A nanobody against a bacterial Ryr domain protein

The starting design was a nanobody of 117 residues that sat with all three of its CDR loops against a largely helical face of its target, a ryanodine receptor Ryr domain-containing protein from Alphaproteobacteria. The structures and binding outcomes described here were all computed, with no affinity measurements behind them.

Target sequence: MNSDSFQESLNSIARTVHEAVRAWSTAHGQSDIPNWDDAPEWMRASTYESVVRVIENAGMSGRELHQFWVEEKMRDGWQYGPTKSSEARAHPLMIPFDELPVTERLKDDLVVAIVRALTRQEGDILEPVFRPETIND

Starting nanobody sequence: QVQLQESGGGLVQPGGSLRLSCAASGSRLLGSIVGWYRQAPGKQREPVAISLLIRFIEYAEPVKGRFTISRDNAQNKVYLQMNSLKPEDTAVYYCWLKNYLTKTESWGQGTQVTVSS

Co-folded model of the target and the binder:
């Protein structure tokens, strides 16, 4: 089944984004973020969803990515809290983009830049450099 | 505990149209590959249309140009618009979802589509 190669391309992009953000955060003195394989499922899913949003909206900015992420978290019952907690559904970055520290705003721009580097633009969407095979197989 | 519920099947004459719907719960479409499979009497279940993302779509050759899959990630629904139906399209149509991260597959119960004069 050839849709598996497309899935692996998206997973590889998500892993790359996660590890880049982890390195960025560490370099700026923030809390340790677990590596991709040790990250909780909600963290991996959140990164994957950000990647998909950028791919499906070629003009996506870091500001817009953050806004969609906040809206989605709110829809899922999350709220602002000073400490990340999946049990409490609380996240410290559920604030407006312009209220984010500069290092956090730049992380959103980094996500967008990485996805674009690993894709190419096809009209109003981005396409991974690896192409899925057809479902006729 | 993903649940998929199809609707929209029925009896239609050749050349007619039907629109199938699938409501998903227990999983968000945004993180999933979704699609439609069908199984005709005496045949194996086969893919009809697969949506990897909103705009990354694959169709089986017999349905290209006649069927259109779409999805609404906000409402958690996937659709199959079937036009120019032929007797050969008669089958039970199944909604299908595969979680991208866990690769877990889920199936609906199926909806019968019958194309007959």

Residues are numbered sequentially along each chain, not by an antibody scheme. In the binder's CDR1, R28 formed salt bridges with target E49, E72 and D76, while L30 lay against target E49 and V52. In CDR2, L52, L53 and F56 gathered around target F6. In CDR3, K98 paired with target D4, Y100 rested on target Q7, L10 and Y48, and L101 met target R44 and A45. This design was the first running best, and every substitution below was made in the binder.

L52M+Y59Q+Y100V+L101W yielded a binder predicted to grip the target less firmly than the running best. M52 additionally reached target P132, Q59 grazed target I135, and W101 added target Y48 to the leucine's contacts. V100 made a backbone hydrogen bond to target Q7 but no longer reached L10. That lost hydrophobic contact may have mattered, although the blame could not be assigned to any one substitution.

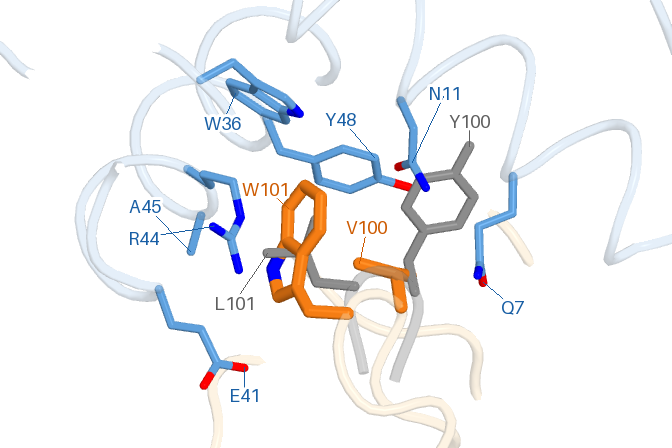
Y100V and L101W near target Q7, R44, A45 and Y48, with old side chains gray, new ones orange and target residues blue. Only one of the repeated predictions is pictured each time, with dashes for its possible hydrogen bonds; a bond that most other predictions lack is treated as absent in the text.

When L101V was put into the binder, predicted affinity held. Valine kept the leucine's contacts with target R44 and A45 and added E41 and Y48. A smaller side chain seemed sufficient here, but the added contacts brought no clear gain, and the running best stayed as it was.

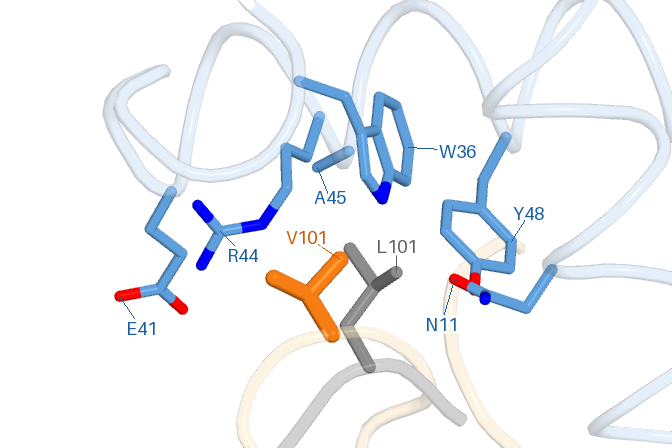
L101V with target E41, R44, A45 and Y48.

With F56W, affinity was again expected to hold steady. Tryptophan lay against target F6, I125 and E127, just as phenylalanine had, so the larger ring found no new partner. The substitution was not kept.

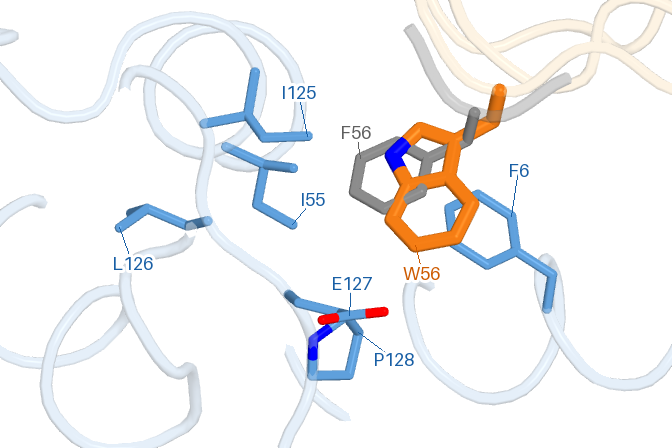
F56W with target F6, I125 and E127.

What F56Y+Y59R+Y100S+L101K did to predicted binding was weaken it. The model could not place this binder reliably, so its contacts could not be read. Serine and lysine replaced CDR3 side chains that had supplied nonpolar surface to the interface, a plausible cost, though neither was tested alone.

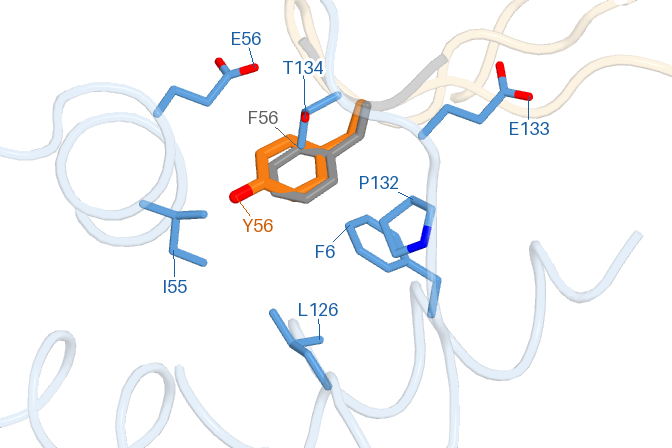
F56Y with target F6, I55, E56 and L126.

Relative to the running best, L101F made the modelled interaction weaker. The ring retained target R44 and A45 and reached W36 and Y48, while binder R55 lost its hydrogen bond to the backbone of target E56. One reading is that the extra bulk disturbed the fit elsewhere: touching more residues did not mean fitting better.

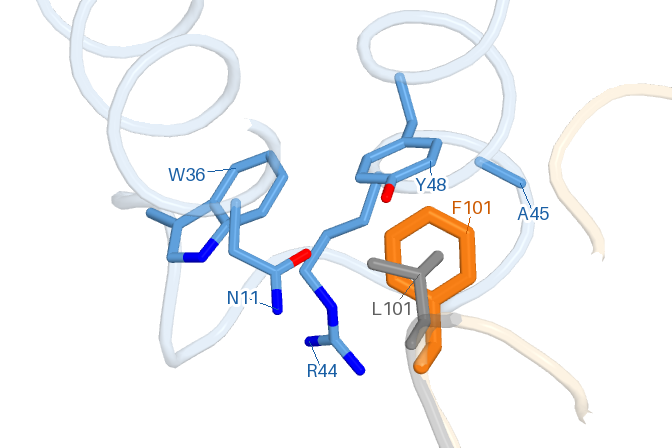
L101F with target W36, R44, A45 and Y48.

The binder was next changed by Y100D, and predicted binding was impaired. No dependable arrangement of the complex emerged. The tyrosine had lain against target Q7, L10 and Y48, and a short, charged aspartate, costly to strip of water, was probably a poor match for that largely nonpolar patch.

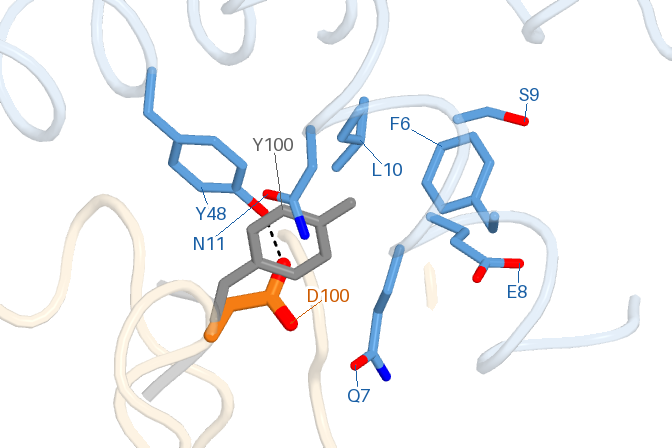
Y100D with target F6, Q7, L10 and Y48.

G31I+I54R+E58I+K98R yielded a binder predicted to grip the target more firmly, and it became the running best. Where glycine had only skimmed target Y48, I31 settled against A45, Y48 and E49. R98 preserved the salt bridge to target D4 and added hydrogen bonds to S3 and Q7, as arginine's broad guanidinium group allows. R54 kept the backbone hydrogen bond to target E56 but lost the isoleucine's packing there, and position 58 traded a faint contact with target I135 for one with M1. The new contacts at 31 and 98 were the likeliest contributors, but this design could not separate them.

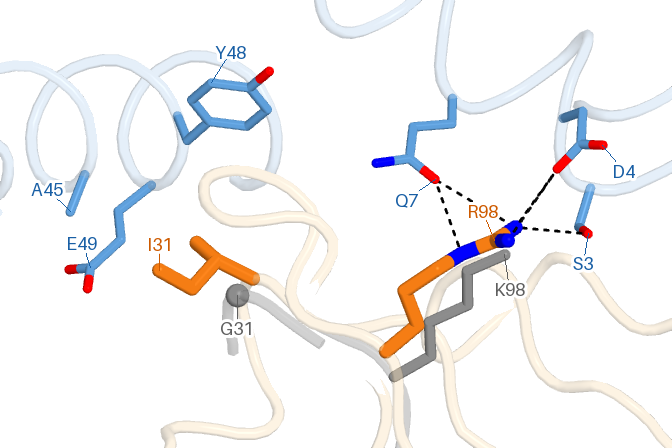
K98R and G31I with target S3, D4, Q7, A45, Y48 and E49.

When I31F was introduced, computed affinity held. Phenylalanine stayed against target A45 and E49 but gave up Y48, while binder R55 and F56 regained contact with target I125. The site apparently accepted either large hydrophobic residue, and isoleucine remained.

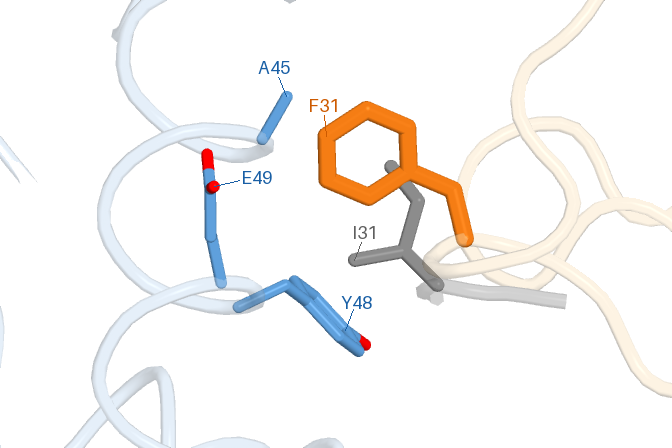
I31F with target A45, Y48 and E49.

With I31A in the binder, affinity was expected to fall. Alanine lost target A45 and Y48 and only brushed E49, and new contacts elsewhere, with target S3 and Q7, did not compensate. Together with the phenylalanine result, this suggested that position 31 needed enough bulk to reach the target helix.

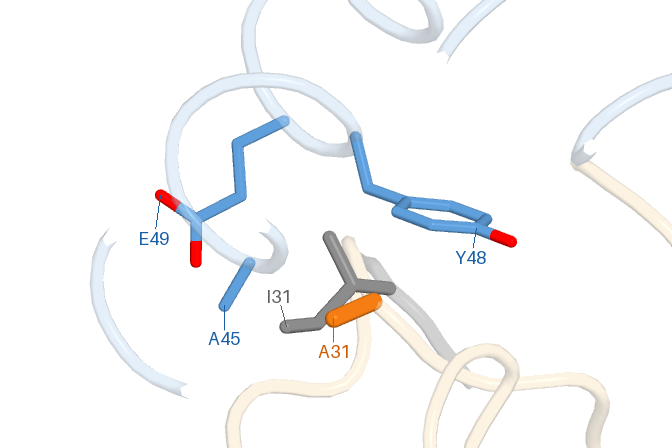
I31A with target A45, Y48 and E49.

What Y100F did to predicted binding was strengthen it, giving a new running best. The ring still lay among target F6, L10 and Y48, and the backbone hydrogen bond to Q7 survived, although packing against Q7 did not. Binder I33 gained contact with target S3, and binder K103 lost its salt bridge to target E8. The tyrosine hydroxyl had shown no hydrogen-bond partner, so removing it may have avoided the cost of burying an unsatisfied polar group.

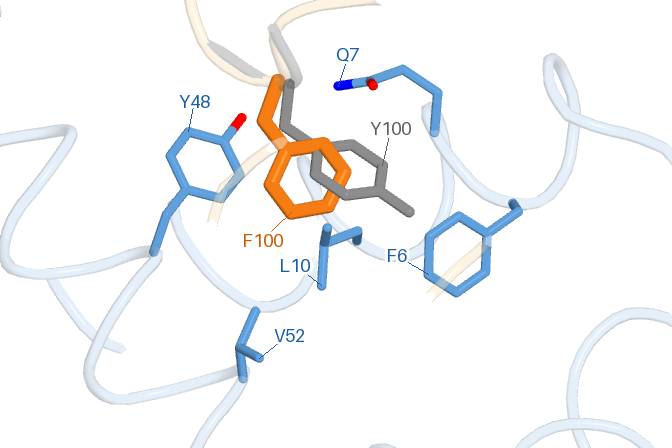
Y100F with target F6, Q7, L10 and Y48.

Relative to this running best, L101V made the modelled interaction stronger, and it was carried forward. Valine retained target R44, A45 and Y48 and added E41, while binder I58 came to rest against target I135. The same substitution had been neutral earlier, with the same valine contacts, so those contacts alone did not explain the gain. Its value seemed to depend on the substitutions adopted in between.

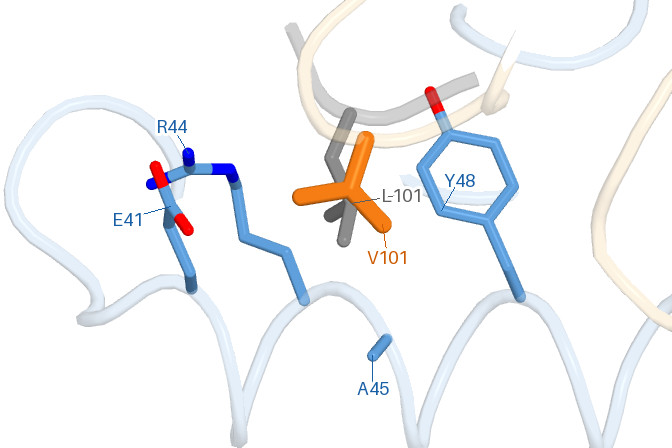
L101V with target E41, R44, A45 and Y48.

The binder was then changed by Y59Q, with no net effect on predicted binding. Tyrosine had made only glancing contact with the target's E133, T134 and I135, in a loop near the C-terminus, and glutamine made none that lasted. Little seemed to depend on this side chain, and the running best stood.

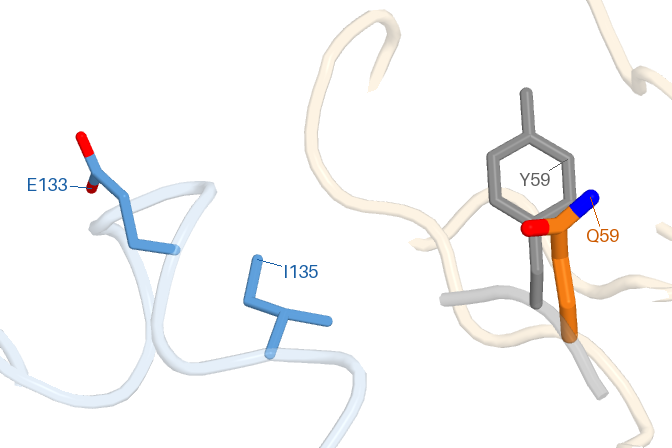
Y59Q with target E133 and I135.

L53P yielded a binder predicted to grip the target far less firmly. Proline still met target F6, V52 and E56, but the binder shifted. Although its R54 picked up target I55, its I33, F56 and I58 lost their respective contacts with target F6, F130 and I135. Proline restricts the backbone and lacks an amide hydrogen, so it may have reshaped CDR2 and displaced the surrounding contacts.

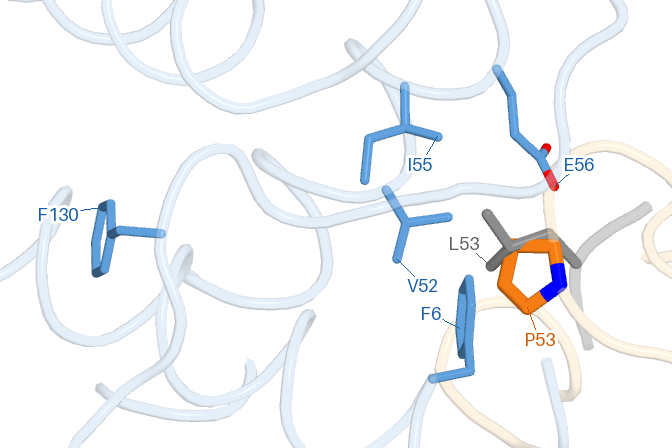
L53P with target F6, V52, I55, E56 and F130.

When R55K+F56Y+Y59V+F100L was put into the binder, predicted affinity held, and the set was not adopted. K55 was as marginal against target E56 as arginine had been, Y56 met target L126 instead of F130, and V59 had no lasting partner. L100 gave up target F6 but kept L10, Y48 and the backbone hydrogen bond to Q7. At least in this combination, position 100 did not have to be aromatic, perhaps because leucine still reached L10.

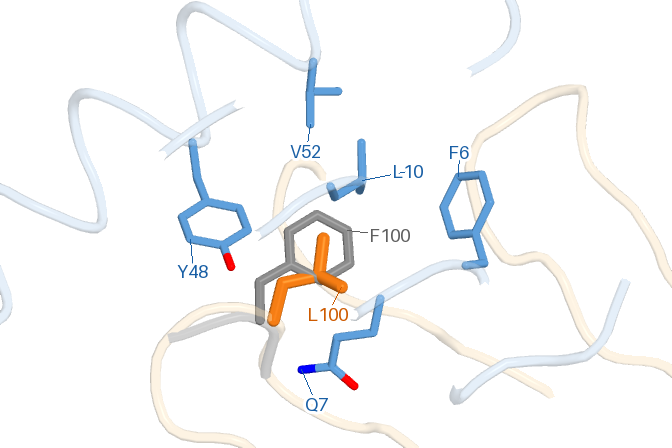
F100L with target F6, Q7, L10 and Y48.

With L30G+I33A+I50V+Y59H, affinity was expected to fall. G30 lost target E49 and scarcely reached V52, A33 let go of target S3 and F6, V50 lost target I135, and H59 found no stable contact. The binder also shifted. Shortening several hydrophobic side chains together probably removed too much packing, though their separate shares remained unknown.

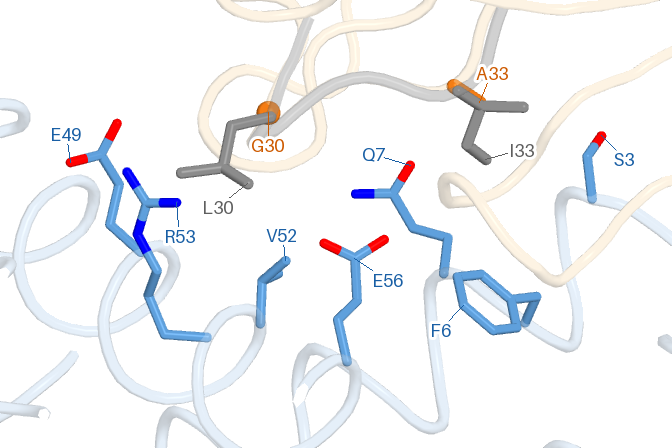
L30G and I33A with target S3, F6, E49 and V52.

What L30I did to computed binding was leave it about as it was. Isoleucine preserved the contacts with target E49 and V52 and added R53, while binder F56 lost target F130. A hydrophobic side chain of the same size appeared to serve equally well, and leucine stayed.

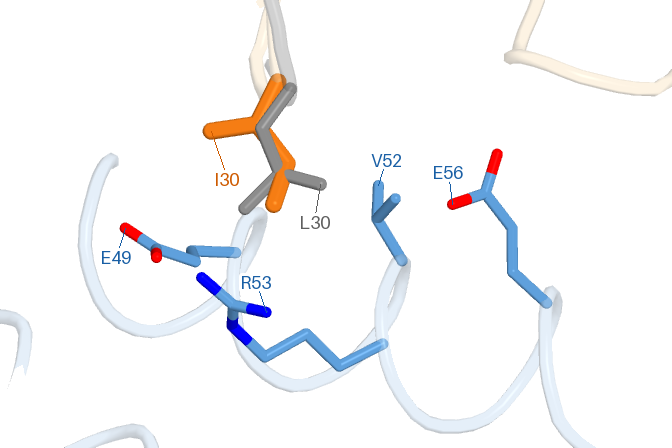
L30I with target E49, V52 and R53.

Relative to the running best, R98D made the predicted interaction weaker. The salt bridge to target D4 and the hydrogen bond to S3 disappeared, leaving only slight contact with Q7, and binder F100 lost its backbone hydrogen bond to Q7. Lysine and arginine had both paired with D4, whereas aspartate offered a like charge, which probably explained the loss.

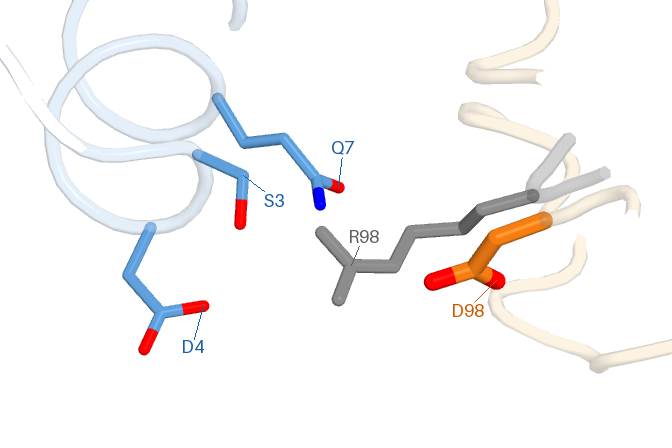
R98D with target S3, D4 and Q7.

The binder was changed by I57L, and no net effect on predicted binding followed. Isoleucine had only just reached target P132, and leucine had no steady partner. The position seemed peripheral, and the running best was retained.

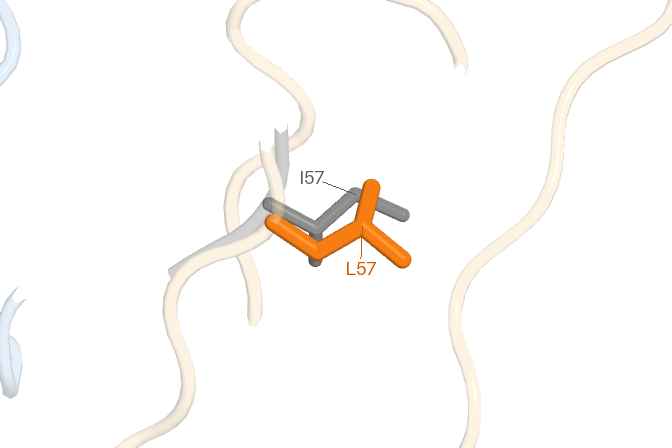
I57L, with no target residue close enough to be drawn.

The best design overall carried G31I+I54R+E58I+K98R+Y100F+L101V. It was predicted to bind far better than the starting design, and its interface was modelled with confidence.

Final nanobody sequence: QVQLQESGGGLVQPGGSLRLSCAASGSRLLISIVGWYRQAPGKQREPVAISLLRRFIIYAEPVKGRFTISRDNAQNKVYLQMNSLKPEDTAVYYCWLRNFVTKTESWGQGTQVTVSS

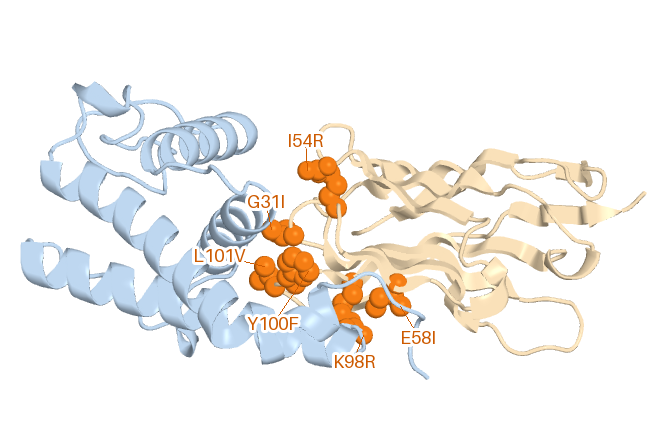
The whole final complex, with the target pale blue, the binder pale orange and the side chains that differ from the start as orange spheres.

For this target, the predictions favored well-fitted hydrophobic side chains against the helices. Binder position 100 did best with phenylalanine among target F6, L10 and Y48, with leucine tolerated in one combination. Position 31 needed the bulk of isoleucine or phenylalanine against target A45 and E49, position 30 accepted leucine or isoleucine against target V52, and position 101 suited a compact valine beside target R44 and A45, depending on the rest of the binder. Binder I33, L52 and L53 completed the packing around target F6.

The predictions also favored a positive residue at 98, facing target D4. Binder R28 formed salt bridges with target E49 and D76 in both the starting and final designs, but was never varied. Positions 56, 57 and 59 tolerated the single substitutions tried. The changes to avoid were proline at 53, aspartate at 98 or 100, phenylalanine at 101, alanine at 31, and trimming several hydrophobic contacts at once.